Changing a nanobody against ribosomal protein bS6

The starting design is a nanobody of 123 residues that has no well-defined position on its target, the small ribosomal subunit protein bS6 from Bacillota. All structures and binding changes described here are computed predictions, not observations.

Target sequence: MNKYEVMFIAKPLEEAEVDPIVELVSNLLTKNGCTIEKVDRWGKRHLAYPVKKQADGYYVLINFEGEPDVIKEIDRVIKIHDTILKHLIVKIDE

Starting design: EVQLVESGGGLVKPGGSLRLSCAASGFTISSYTMAWFRQAPGKEREFVSAIRRNGGTYYADSVKGRFTISRDNAKNSLYLQMNSLRAEDTAVYYCAAGGLSFLSDDGTFFAVWGQGTLVTVSS

Modelled complex:
């Protein structure tokens, strides 16, 4: 088990419309045997650059633990969702 | 309300020193990667320094050995000690908060930004 962090930027939707996106990512993690430590919804923020023609994004940070061998699948599934503008999964070294 | 407020900027002669402060409210800075960025007039915003949750520090090559990032978790504040200042350090300096390991050069994964504090280094 390693500690990981994922930040994803969703389309700048209202809270009710973001809820299922957060749930989708959270369920993806738990289905792959991960344990979620923290979910931080940072909300709508103005992007430094447009991403997929959006000037704003909804920022979510999730801290989780999981096995290294599921990270590529998690990354792949997040990447194909059109409501997620950008994401990054990083292993926490310490 | 989540907020970052920078202070400590001003006018200083080349070779001088300044200490920038960034007060955070609405979140605990020790739980996130904290960073300083700067933007000179007519230039792109650039990375200056970061400190991770575990205390690990990072610096742009242009400031290594001259600048020191630190934090005071009890005061929920981030600092940048700037020594041996040069004219090219003139910029608006921004405090930012993001994920633990997001050390992006353009700040895309830093979700919270301050308003900036101006540092002018002039002979």
């Amino acid at each position: 088990m390693n500690k990981y962090e994922v930040m994803f930027i969703a389309k700048p939707l209202e809270e009710a419309e973001v809820d299922p996106i957060v749930e989708l990512v959270s369920n993806l993690l738990t289905k792959n045997g991960c344990t979620i430590e923290k979910v931080d919804r940072w909300g709508k923020r103005h992007l430094a650059y447009p991403v997929k023609k959006q000037a704003d994004g909804y920022y979510v940070l999730i801290n989780f633990e999981g096995e290294p061998d599921v990270i590529k699948e998690i990354d792949r599934v997040i990447k194909i969702h059109d409501t997620i503008l950008k994401h990054l999964i990083v292993k926490i070294d310490e | 309300e989540v907020q970052l407020v920078e202070s400590g900027g001003g006018l200083v002669k080349p070779g001088g020193s300044l200490r920038l402060s960034c007060a955070a409210s609405g979140f605990t800075i020790s739980s996130y990667t904290m960073a300083w960025f700067r933007q000179a007039p007519g230039k792109e915003r650039e990375f200056v320094s970061a400190i991770r949750r575990n205390g690990g520090t990072y610096y742009a090559d242009s400031v290594k050995g001259r600048f020191t990032i630190s934090r005071d978790n009890a005061k929920n504040s981030l600092y940048l000690q700037m020594n041996s200042l040069r004219a090219e350090d003139t910029a608006v300096y921004y405090c930012a908060a993001g994920g633990l390991s997001f050390l992006s050069d353009d700040g895309t994964f830093f979700a919270v930004w301050g308003q900036g504090t101006l540092v002018t280094v002039s002979s």

Residues are numbered sequentially along each chain, not by an antibody scheme. Every change is in the nanobody's binding loops, CDR1, CDR2 and CDR3, and each mutant is made from, and compared with, the best design so far. While a design lacks a reliable pose, its residues have no contacts to describe.

The first mutant changes Ala97 to Tyr, putting a large ring at the base of CDR3. It underperforms in silico, and its placement remains uncertain.

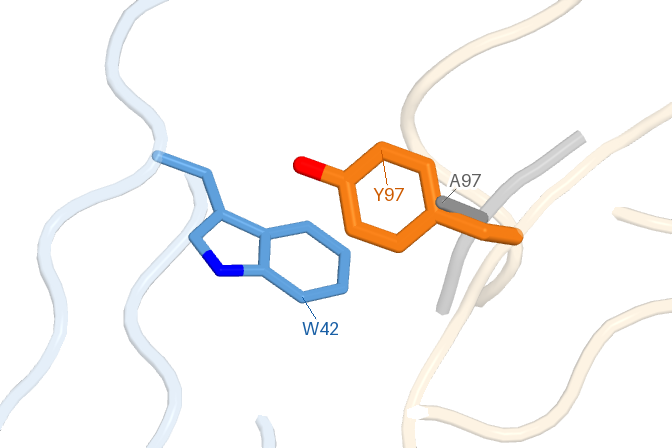
Ala97 to Tyr beside target Trp42, with the old side chain gray, the new one orange and the target residue blue. Dashes in these pictures mark polar contacts in a single prediction; some don't hold up in repeat predictions, and the text doesn't count them.

Changing Gly99 to Ala adds a methyl group to CDR3 and is predicted to be neutral, so it is not kept. Ala99 only grazes target Glu5 and Met7, perhaps too lightly to matter.

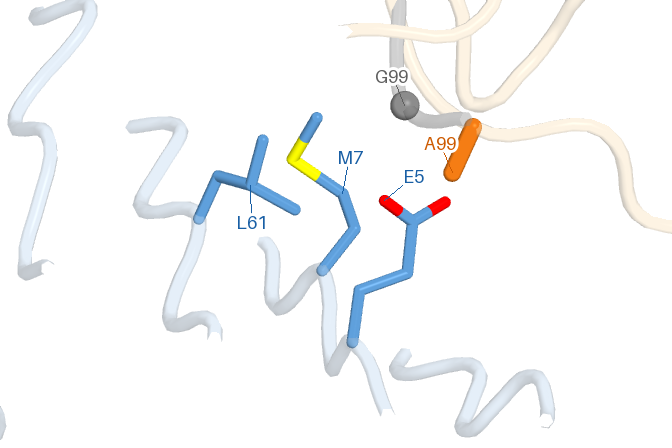
Gly99 to Ala, with target Glu5, Met7 and Leu61.

The next mutant pairs Arg53 to Gly in CDR2 with Phe102 to Tyr in CDR3. Computed binding stays about level, and the pair is set aside. Neither new residue makes consistent contact with the target.

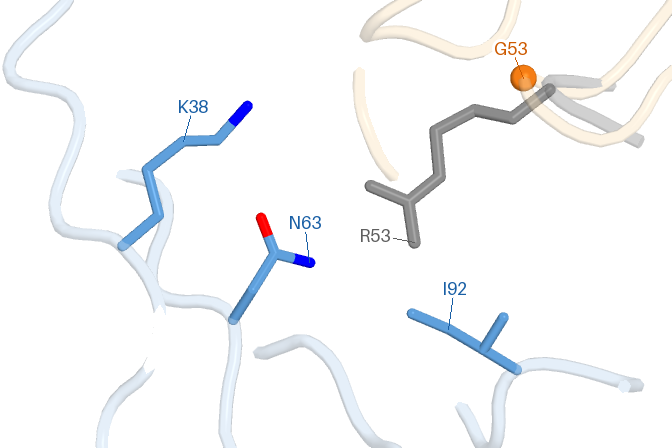
Arg53 to Gly, with target Lys38, Asn63 and Ile92.

Phe109 to Gln trades an aromatic ring in CDR3 for a polar amide. This mutant is expected to be a weaker binder, though it has no dependable pose to show why.

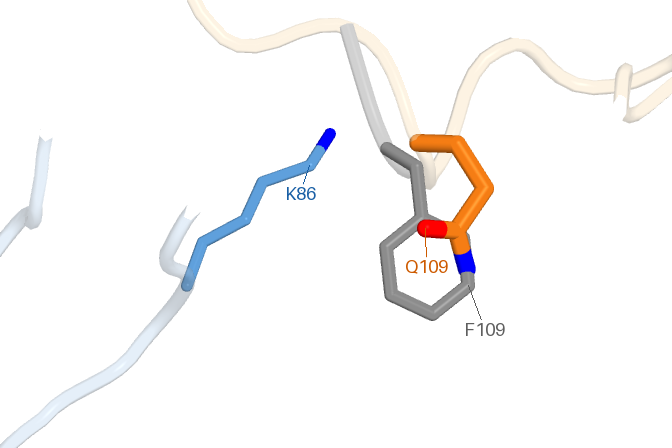
Phe109 to Gln near target Lys86, with the old binder laid onto the new pose.

Ala111 to Glu brings a negative charge into CDR3. The change is predicted to be deleterious, and the nanobody's position stays unresolved.

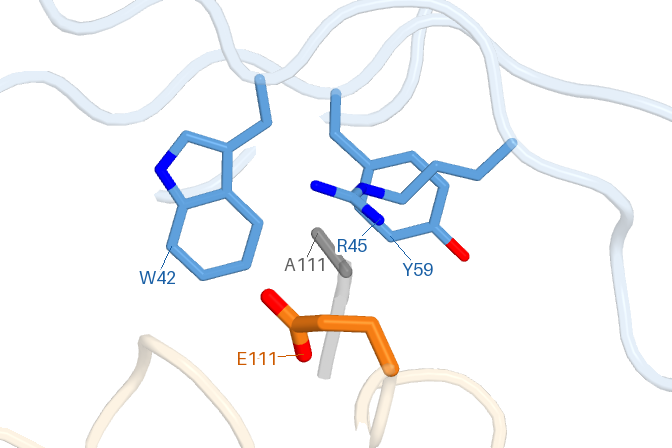
Ala111 to Glu, with target Trp42, Arg45 and Tyr59.

Three CDR3 changes come together: Gly98 to Phe, Gly99 to Asp and Asp106 to Ile. Computed binding goes down. Losing two glycines may restrict the loop's shape, but there is no clear pose against which to check this idea.

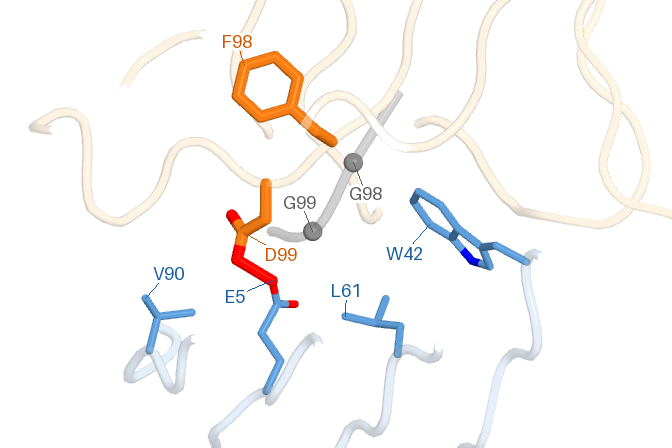
Gly98 to Phe and Gly99 to Asp, with target Glu5, Trp42, Leu61 and Val90.

Ser101 to Met, Phe109 to Tyr and Ala111 to Trp each enlarge a CDR3 side chain. The mutant is predicted to bind more weakly, and the added bulk does not settle it on the target.

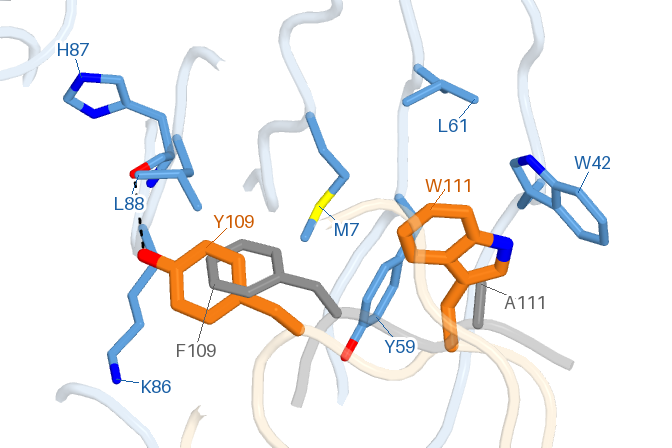
Phe109 to Tyr and Ala111 to Trp, with target residues including Met7, Trp42, Tyr59 and Leu88.

Ser101 to Ala removes a hydroxyl from CDR3. The mutant performs much like the starting design in silico, likewise lacks a defined pose, and is not retained.

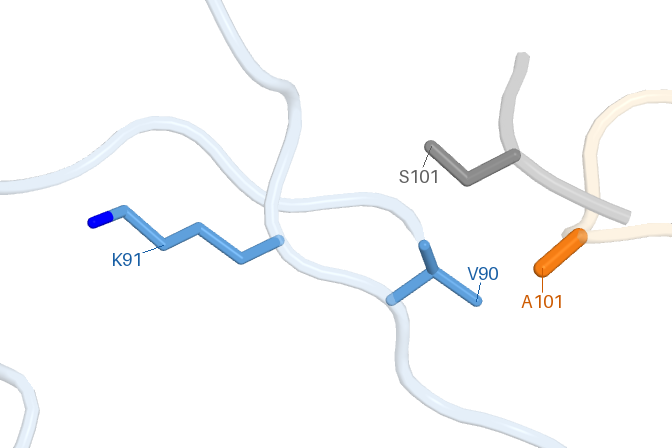
Ser101 to Ala, with target Val90 and Lys91.

Tyr32 to Phe in CDR1 is combined with Leu100 to Phe and Asp106 to Leu in CDR3. The combination is predicted to be deleterious, with no trustworthy contacts to explain it. The starting design remains the best design so far.

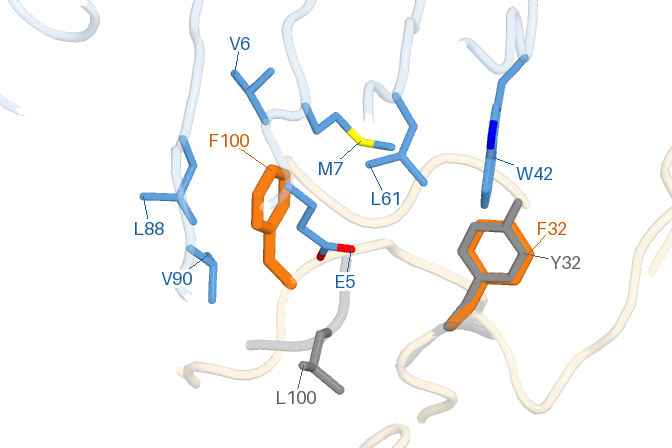
Leu100 to Phe and Tyr32 to Phe near target Glu5, Met7 and Trp42, with the old binder laid onto the new pose.

The next mutant carries Gly56 to Arg in CDR2 and Thr108 to Ile in CDR3. It outperforms the starting design in silico, and both changes are carried forward. A defined pose now appears: Ile108 rests against target Leu47, Tyr49 and Lys86 and makes a backbone hydrogen bond to target Tyr59. Leucine, the tyrosine ring and the hydrocarbon stem of lysine plausibly suit isoleucine better than polar threonine. Arg56 has no consistent partner, but the two changes are not tested apart.

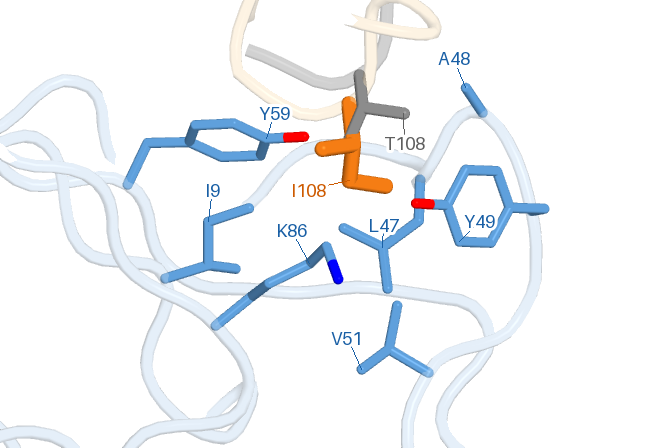
Thr108 to Ile, with target residues including Leu47, Tyr49, Tyr59 and Lys86.

On this new background, Arg52 to Leu and Arg53 to Ser in CDR2 accompany Phe109 to Gln. The arginines only brush the target, whereas Phe109 lies against target Met7, Ile9, Lys86, His87 and Leu88. Computed binding goes down sharply, and the pose becomes uncertain. Removing a ring from a largely nonpolar patch is a likely contributor, since Phe109 to Gln also underperforms alone in the starting design.

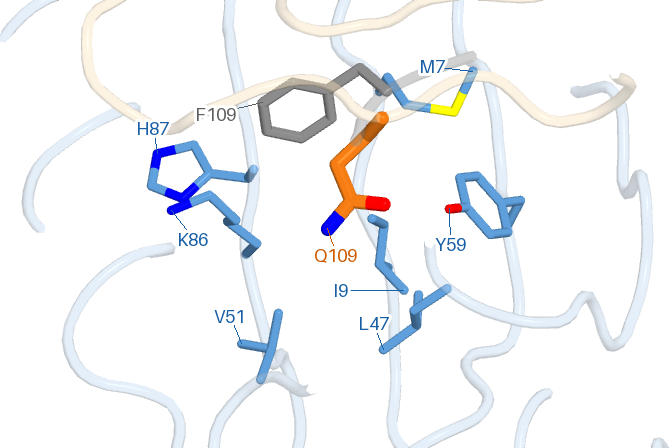
Phe109 to Gln near target Met7, Ile9, Lys86 and His87, with the mutant laid onto the earlier pose.

Tyr32 to Phe is now made alone. The tyrosine hydrogen-bonds to target Asp40 and sits against that residue, Trp42 and Leu61. The mutant is predicted to bind far more weakly and loses its defined pose. Only a hydroxyl is removed, which suggests that its hydrogen bond helps hold this particular arrangement.

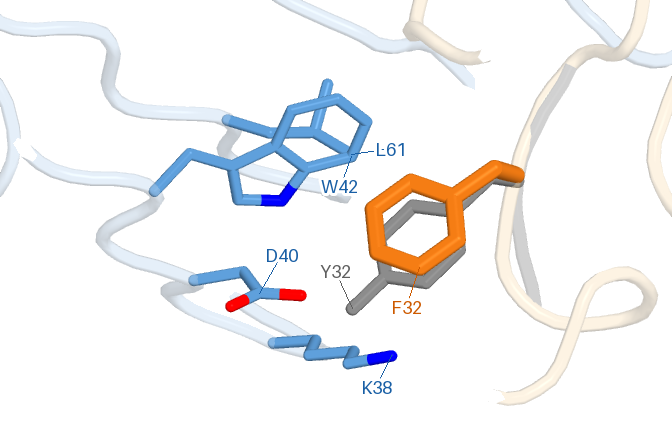
Tyr32 to Phe near target Lys38, Asp40, Trp42 and Leu61, with the mutant laid onto the earlier pose.

Another mutant combines Ser31 to Asn and Tyr32 to Leu in CDR1 with Ile108 to Val. Ser31 skims target Lys38, Tyr32 bonds to target Asp40, and Ile108 covers the patch around target Leu47. The mutant underperforms in silico and cannot be placed reliably. Losing the tyrosine and shortening the isoleucine could both contribute.

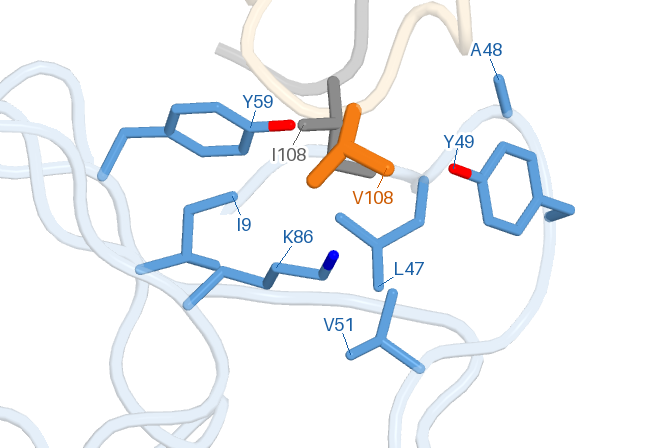
Ile108 to Val, with target residues including Ile9, Leu47, Tyr49 and Lys86.

Phe102 to Val replaces a CDR3 ring that has no persistent contact with the target. Computed binding goes up greatly, making this the best design so far. Val102 makes only glancing contact with target Val90, too little to explain the gain. A smaller, beta-branched residue may favor a loop shape that fits the target.

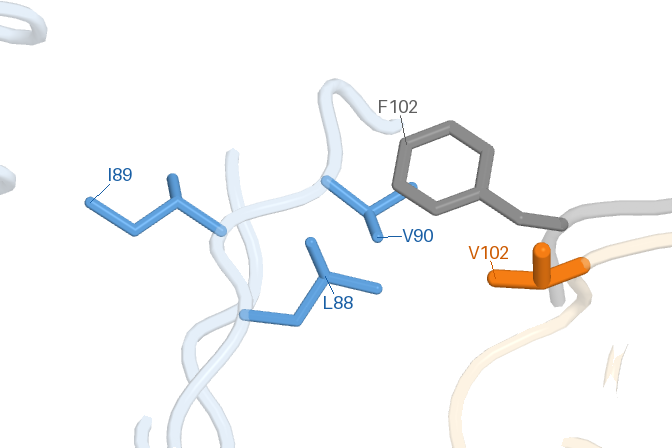
Phe102 to Val, with target Leu88, Ile89 and Val90.

Arg52 to Ser is next paired with Ala111 to Val. At this stage Arg52 hydrogen-bonds to the backbone of target Lys91, and Ala111 contacts target Trp42 and Tyr59. The mutant is expected to be a much weaker binder, and its pose is unresolved. Serine may be too short to keep the hydrogen bond, or valine may crowd the loop as it lies here.

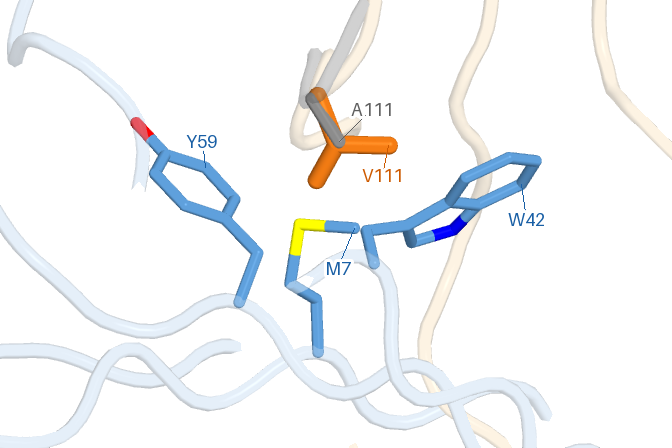
Ala111 to Val near target Met7, Trp42 and Tyr59, with the mutant laid onto the earlier pose.

Ala111 to Val also appears with Gly99 to Pro and Gly107 to Ala, all in CDR3. Ala111 meets target Trp42 and Tyr59, Gly99 lightly touches target Glu5 and Met7, and Gly107 has no regular partner. The set is predicted to be beneficial, and all three changes are kept. Pro99 presses against target Met7 and Trp42, while Ala107 just reaches target Ala48. Val111 contacts target Trp42, Arg45 and Tyr59, with a backbone hydrogen bond to Arg45.

The pose also shifts. Binder Asp106 gains a salt bridge with target Lys86, and Ile108 reaches target Ile9. Binder Val2 and Phe27 leave target Trp42, and Tyr32 gives up its hydrogen bond to target Asp40, so that bond appears dispensable in this arrangement. A stiffer, more closely fitted CDR3 may account for the gain, though no single change can be credited. Since Val111 is tolerated here, the preceding loss probably reflects Arg52 to Ser or the different loop context.

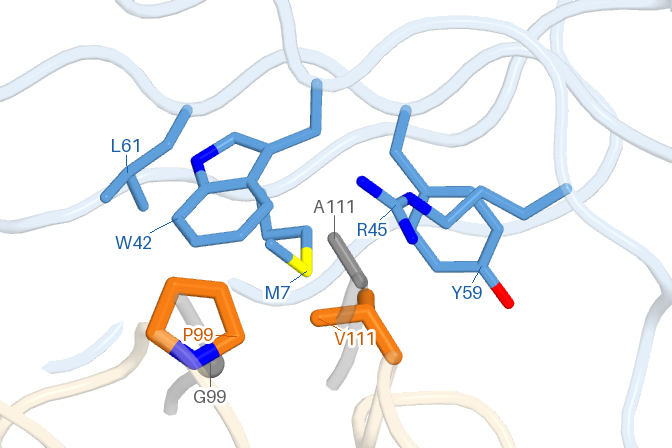
Ala111 to Val and Gly99 to Pro, with target Met7, Trp42, Arg45, Tyr59 and Leu61.

Leu103 to Ala trims a CDR3 side chain that does not steadily engage the target. The change is predicted to be neutral and is not adopted. Alanine finds no partner either, consistent with a position outside the interface.

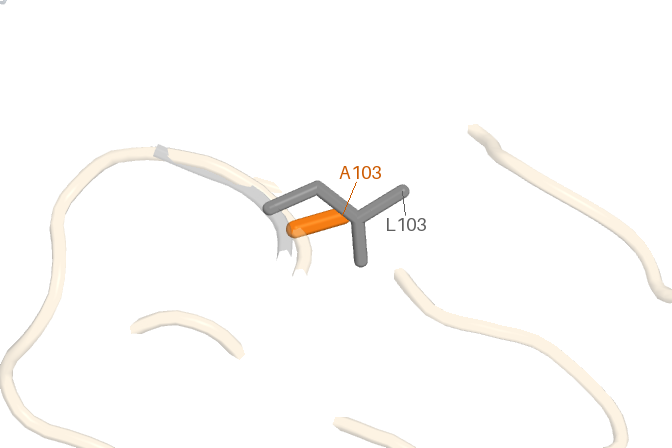
Leu103 to Ala, with no target residue close enough to be drawn.

The best design overall carries Gly56 to Arg, Gly99 to Pro, Phe102 to Val, Gly107 to Ala, Thr108 to Ile and Ala111 to Val. It is predicted to bind far more tightly than the starting design, and its interface is modelled with confidence.

Final design: EVQLVESGGGLVKPGGSLRLSCAASGFTISSYTMAWFRQAPGKEREFVSAIRRNGRTYYADSVKGRFTISRDNAKNSLYLQMNSLRAEDTAVYYCAAGPLSVLSDDAIFFVVWGQGTLVTVSS

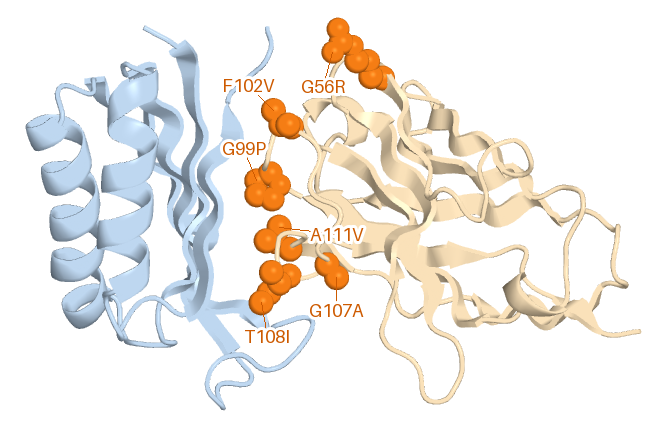
The final complex, with the target pale blue, the binder pale orange and the side chains that differ from the start as orange spheres.

The predictions favor a binder whose CDR3 lays nonpolar side chains across the target's strands and the adjoining loop. Ile108 fits among target Ile9, Leu47, Tyr49 and Lys86, and aromatic Phe109 covers target Met7 and Lys86 through Leu88. Compact Pro99 and Val111 join Tyr32 around target Trp42, Leu100 lies on target Glu5 and Met7, and valine is preferred to an aromatic ring at binder position 102, beside target Val90.

Polar side chains complete the modelled interface. Binder Arg52 and Arg56 form salt bridges with target Asp93, while Asn54 and Ser101 hydrogen-bond to target Glu94 and Glu5, respectively. Acidic Asp106 pairs with target Lys86 and Tyr49. The predictions argue against glutamine at binder position 109, glutamate at 111 and, at least in the earlier pose, phenylalanine at 32. Replacing Arg52 or shortening Ile108 also looks unfavorable, although that evidence comes only from combined changes.